The target is a response regulatory domain-containing protein from Bacteroidota: MKIEDRNKEGLSILLVEDNFLNQKITTYNLRKYNHKVSIANNGLEAVNLFKEKKFDLILMDIMMPVMDGLEATREIRKIQKTDKLNEYTSIIAVTANTLDNDREKCLSWGMDEFIAKPFDMNQLNEILMNLKIV

The starting design is a 65-residue minibinder: QSESEIMEEIIIAQLRRVQKAIQQGGGKNEEKLERAAQPLVEAYENGGTPETIRAALRKVLRAAQ

Predicted starting complex, target first:
Amino acid sequence: MKIEDRNKEGLSILLVEDNFLNQKITTYNLRKYNHKVSIANNGLEAVNLFKEKKFDLILMDIMMPVMDGLEATREIRKIQKTDKLNEYTSIIAVTANTLDNDREKCLSWGMDEFIAKPFDMNQLNEILMNLKIV
Amino acid sequence: QSESEIMEEIIIAQLRRVQKAIQQGGGKNEEKLERAAQPLVEAYENGGTPETIRAALRKVLRAAQ
Repeated sequence: MKIEDRNKEGLSILLVEDNFLNQKITTYNLRKYNHKVSIANNGLEAVNLFKEKKFDLILMDIMMPVMDGLEATREIRKIQKTDKLNEYTSIIAVTANTLDNDREKCLSWGMDEFIAKPFDMNQLNEILMNLKIV
Repeated sequence: QSESEIMEEIIIAQLRRVQKAIQQGGGKNEEKLERAAQPLVEAYENGGTPETIRAALRKVLRAAQ
């Protein structure tokens, strides 16, 4: 299947991150690949934004103090099931730890993959290609 | 590469330096370092003057040492 011109224009990404340094660094890196980034400072904001806009990808920090990434993921998956939209939003867990039990935990929460922070764009792009959203 | 893109790369590099310093200190100076970085982030996003950006850069560099 041909890669569509969308790959040149990038994905619509919801970055869920409460640390402003991480927000700015990650947004800068994503924008170099022409991705459009919306920011949620916590899980509640993420759920609210997800109700209002369509996203191709969510980068979900699972260590947030207000409505953690698990609860936000569960709510987002509920919305996807009842919304009957044809589009699927991929959720990548962003975690401080890459141990094996963290991966299984993230997947059991309804996430599609995980990535350790800090991450570079090579790591992220590999995951995106494996998920077939680029 | 434009002057704006070069300045952006310099700013982001300094923010990464702050991030690394926080990690290396085990989080002990996180609030101080983040507070020092806040004006630089604001200047970067809101189009601060070159003088304002340079002042914010110096503040970040001193805090990250």

The site is a helical surface of the target, with exposed hydrophobic and aromatic residues (F20, L21, I25, Y28) among polar and basic ones (N22, K24, N29, R31, K32). The binder's first helix lies along target L21, I25 and Y28, and its second covers F20 and K24.

All structures and outcomes here are computed predictions, not laboratory measurements. Each design is made from, and compared with, the best so far, called the reference.

The first design combines E9D and E30W and is predicted to bind far worse. Binder E9 only grazes target Y28, as binder E30 does target N19, yet the variant has no reliable docked position. Such faint contacts do not explain the loss, and neither change can be singled out.

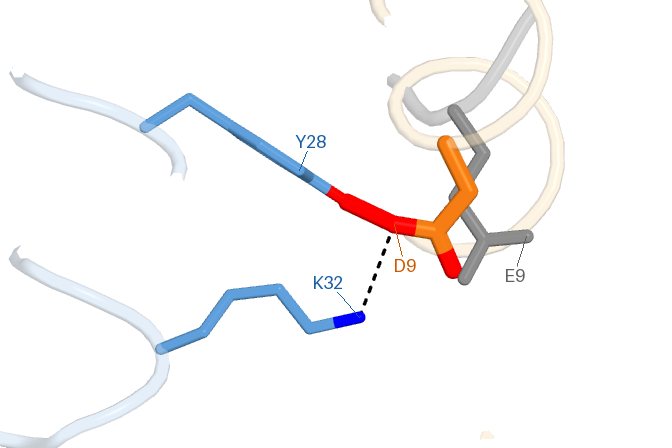
E9D is shown near target Y28 and K32, with the old side chain gray, the new one orange and target residues blue. The close-ups each come from a single predicted structure, whose polar contacts are dashed; only those that persist from model to model count as bonds in the text.

With R16Q and E34M, predicted binding is better. Binder Q16 stays against target I25 but lacks the arginine's hydrogen bond to N29. Binder M34 trades the glutamate's hydrogen bond to target N19 for packing against N19, F20 and L21. Methionine plausibly suits this greasy patch better than a carboxylate, though the changes are not tested separately. Both enter the reference.

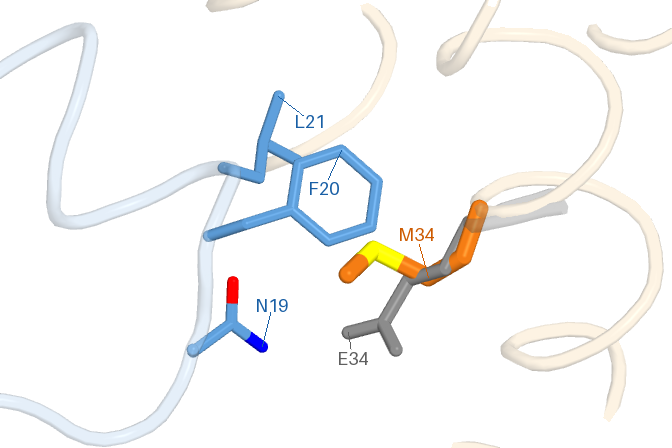
E34M is shown with target N19, F20 and L21.

Q38M leaves predicted binding about the same. In the reference, the glutamine now only brushes target F20, whereas methionine rests against the ring. The added contact brings no evident gain, so Q38 stays.

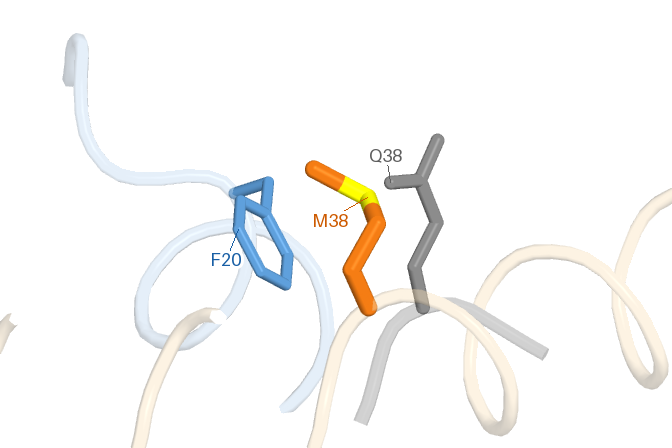
Q38M is shown beside target F20.

The E45L design is predicted to bind far worse. Binder E45 lies against target K24 and forms a salt bridge with it. Leucine cannot pair with the lysine's charge, which probably explains why no dependable complex emerges.

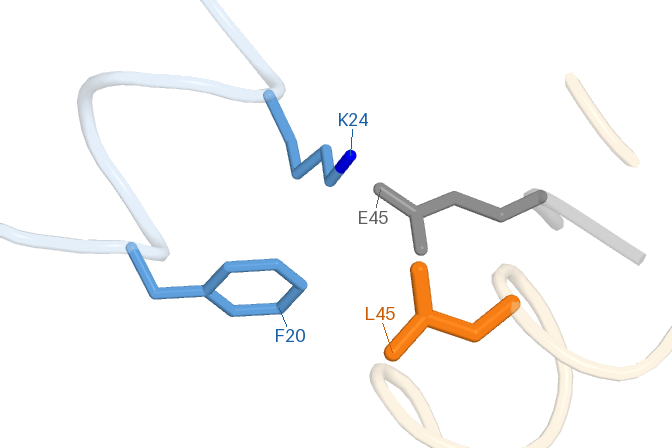
E45L is shown with target F20 and K24.

Pairing I22F with E45R also gives far worse predicted binding, with no settled pose. Binder I22 has only marginal contact with target L21, while arginine at 45 replaces the salt bridge partner of target K24 with a like charge. Repulsion is plausible, but the phenylalanine may also contribute.

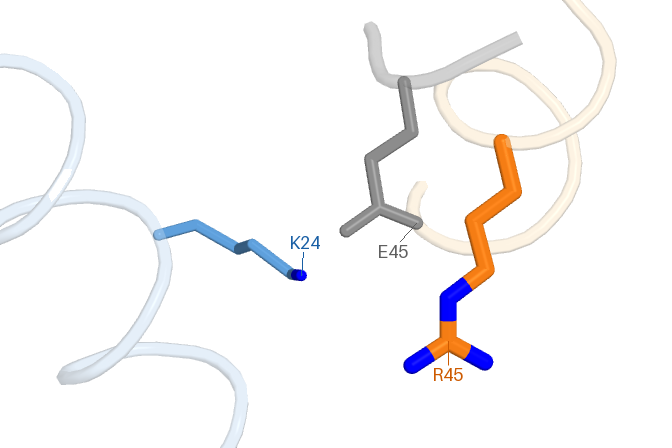
E45R, laid onto the reference pose, is shown with target K24.

Next comes I12L, which is predicted to bind better. The isoleucine contacts target Y28, while leucine, branching farther from the backbone, reaches I25 and N29 as well. Elsewhere, binder E8 gains a salt bridge to target R31, binder L15 meets Y28, and binder Q19 meets L21. A change of shape alone appears to seat the first helix more snugly, and L12 joins the reference.

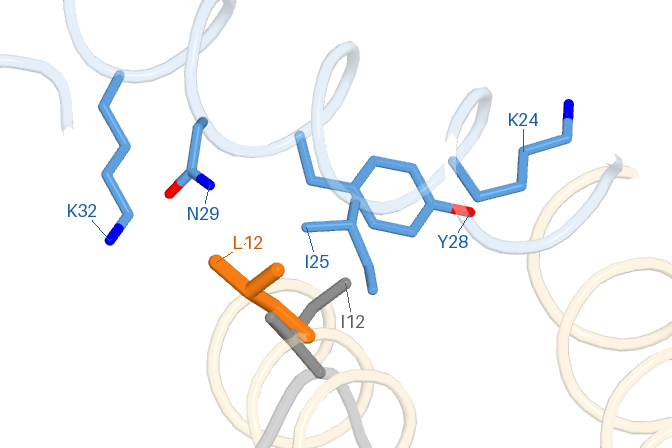
I12L is shown with target K24, I25, Y28, N29 and K32.

For V41M, the prediction is far worse binding. Binder V41 nestles against target F20 and K24, and with methionine there the binder finds no convincing placement. The longer side chain may not fit a space that valine already fills.

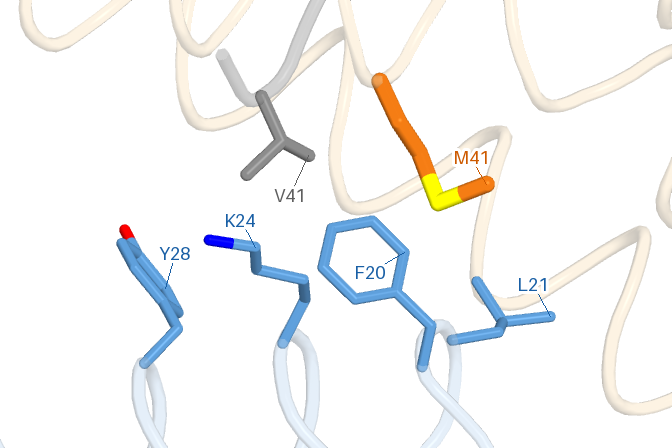
V41M is shown with target F20, L21, K24 and Y28.

A design carrying E9I and Y44F is predicted to bind far worse, and its docking is uncertain. In the current reference, binder E9 forms a salt bridge with target K32, and binder Y44 leans on target Y28. The changes remove a charge and a hydroxyl together, so this comparison cannot apportion the loss.

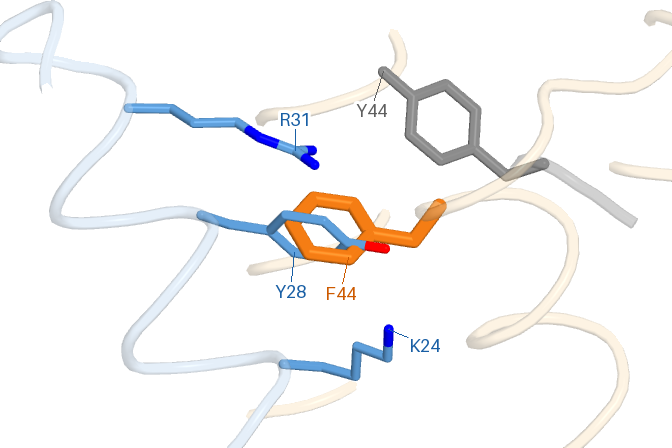
Y44F, laid onto the reference pose, is shown with target K24, Y28 and R31.

L15A is likewise predicted to bind far worse. Binder L15 sits in the middle of the interface, against target L21, I25 and Y28. Alanine's methyl group is probably too small to bridge them, and no well-defined complex remains.

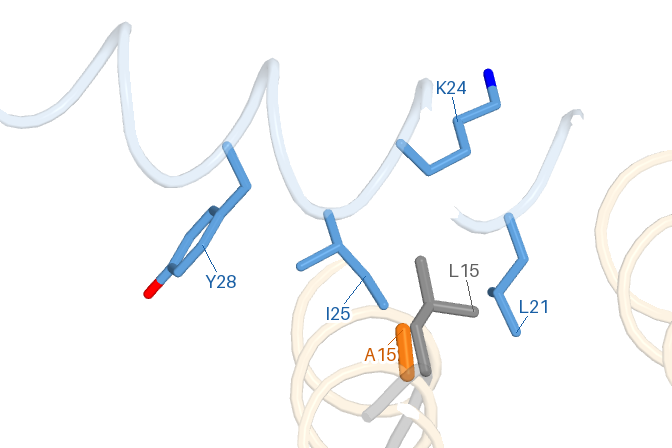
L15A is shown with target L21, K24, I25 and Y28.

When E8A accompanies L15M, predicted binding is far worse. Alanine gives up binder E8's contact with target Y28 and its salt bridge to R31. Methionine keeps position 15 hydrophobic but lacks leucine's branched shape. Either change could account for the unreliable pose.

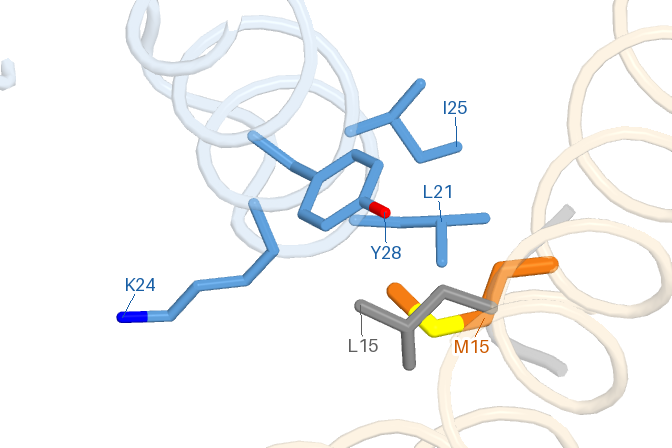
L15M is shown with target L21, K24, I25 and Y28.

E9I on its own is predicted to bind far worse, again without a dependable pose. It therefore needs no help from Y44F, whose own effect remains unknown. Losing the salt bridge to target K32 is a likely cause, although isoleucine also favors a helix less than glutamate does.

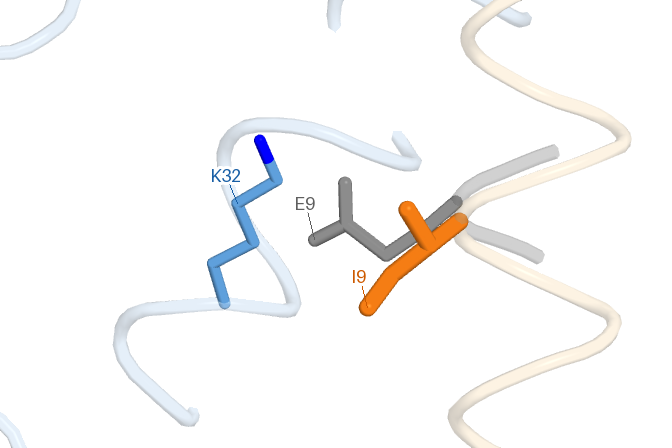
E9I, laid onto the reference pose, is shown with target K32.

The V41L design is predicted to bind far worse. Leucine is only one carbon larger than valine, yet the fit against target F20 and K24 gives way to uncertain docking. Together with V41M, this suggests a tight limit on size at binder position 41.

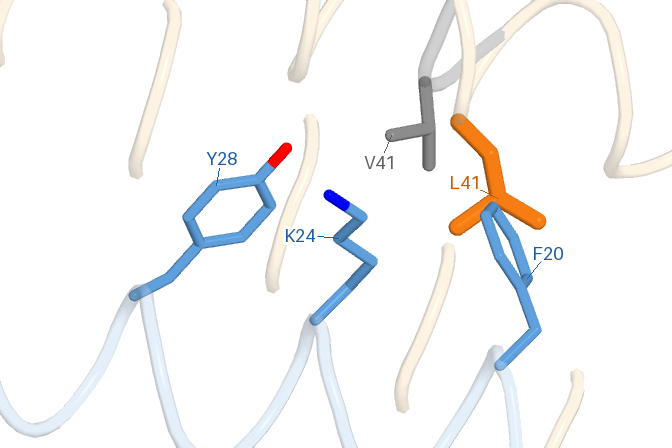
V41L, laid onto the reference pose, is shown with target F20, K24 and Y28.

Combining E9S and L15N makes predicted binding far worse, and the binder shifts. Its S9 has no lasting target contact. Its N15 keeps target I25 and hydrogen bonds to N29, but leaves L21 and Y28. Binder E8 loses target Y28 and R31, and binder L12 loses I25. New contacts (binder I11 with Y28, V18 with I25, and a hydrogen bond from Q19 to T26) evidently do not compensate.

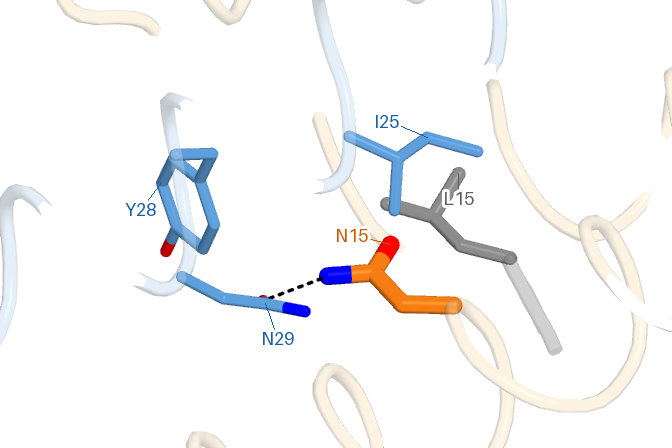
L15N is shown with target I25, Y28 and N29, with the old binder laid onto the new pose.

With L12Y and L15F, the binder is predicted to bind far worse and has no clear placement. Both leucines lie against target I25 and Y28. Rigid aromatic rings may crowd this closely fitted center, though their separate effects are unknown.

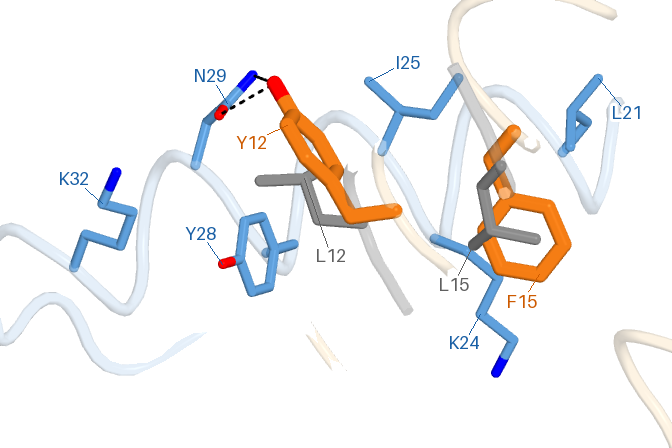
L12Y and L15F are shown with target L21, K24, I25, Y28, N29 and K32.

Taken alone, I22F gives far worse predicted binding and no trustworthy pose. Binder I22 hardly reaches target L21, so the contacts offer little explanation. The result also means that the earlier loss with I22F and E45R cannot be assigned to arginine alone.

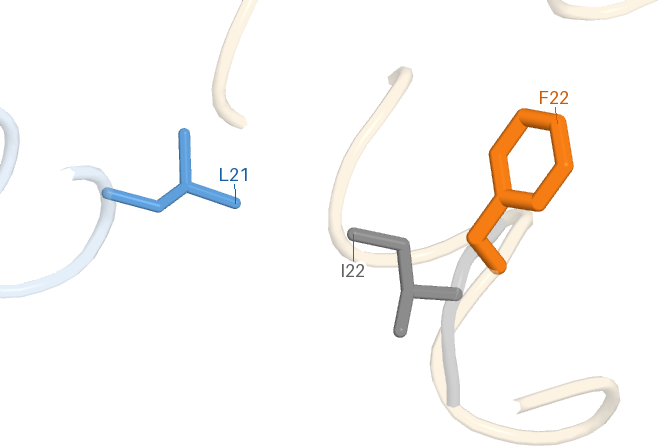
I22F, laid onto the reference pose, is shown with target L21.

The pair E8W and L12N is predicted to bind far worse, with docking unresolved. Tryptophan cannot reproduce binder E8's salt bridge to target R31, and asparagine puts a short polar group where leucine covers target I25, Y28 and N29. Both are plausible liabilities.

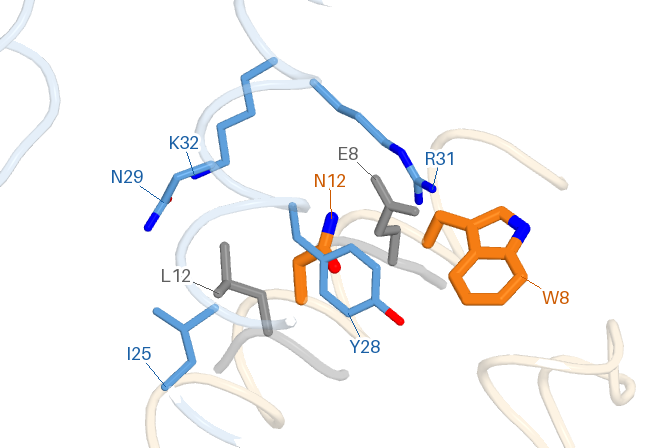
L12N and E8W, laid onto the reference pose, are shown with target I25, Y28, N29, R31 and K32.

For I11M, predicted binding is far worse. Binder I11 only skims target Y28, and methionine makes no persistent target contact. Binder E30 gains a hydrogen bond to target N19, but binder E8 loses its salt bridge to R31, L12 loses N29, and L15 loses Y28. Position 11 may act indirectly, by supporting the way the first helix sits.

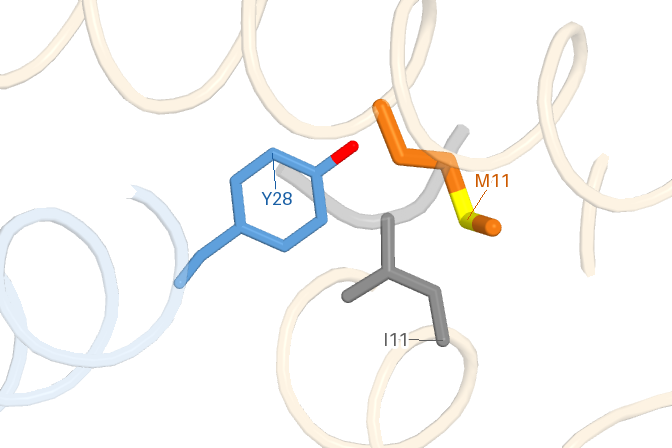
I11M is shown beside target Y28.

Q19R together with A37V is predicted to bind better. Like the glutamine, binder R19 lies against target L21 and I25 and hydrogen bonds to N22. Binder V37 lightly touches target L21 in addition to F20, while binder V18 loses contact with L21. These small differences do not clearly explain the gain or show which change supplies it. Both are kept.

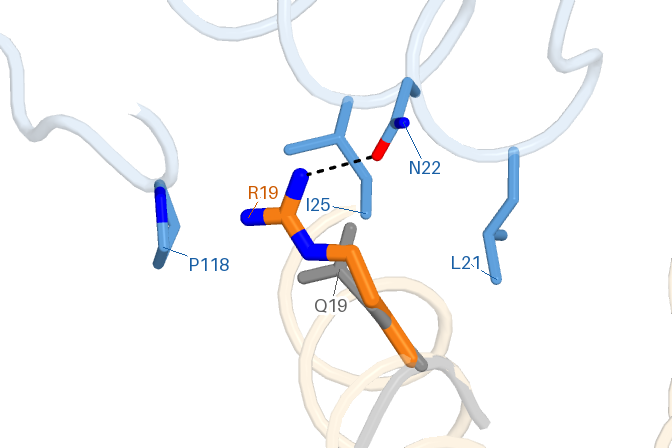
Q19R is shown with target L21, N22, I25 and P118.

The best design carries I12L, R16Q, Q19R, E34M and A37V. It has a confidently modelled interface and is predicted to bind far better than the start: QSESEIMEEIILAQLQRVRKAIQQGGGKNEEKLMRAVQPLVEAYENGGTPETIRAALRKVLRAAQ

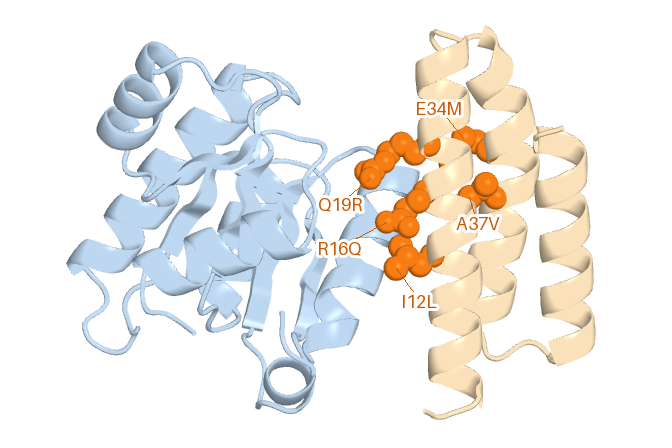
The final complex is shown with the target pale blue, the binder pale orange and side chains that differ from the start as orange spheres.

For this target, the predictions favor a closely fitted hydrophobic center. Leucines at binder positions 12 and 15 cover target I25 and Y28, with position 15 also reaching L21. Compact valine at 41 suits target F20 and K24. Methionine at 34 against F20, glutamine at 16 against I25, and arginine at 19 hydrogen bonding to N22 are also favored, though each arrives in a pair of changes.

Around that center, the predictions favor acidic partners for the target's basic residues: binder E45 for K24, E9 for K32 and, less directly tested, E8 for R31. In the final model, binder Y44 and E45 also engage target Y28, by packing and a hydrogen bond respectively.

They disfavor removing these charges, enlarging position 41, shrinking position 15, and the combinations that put polar or aromatic groups at 12 or 15. Even binder I11 and I22, with little target contact, are better retained than exchanged for methionine and phenylalanine.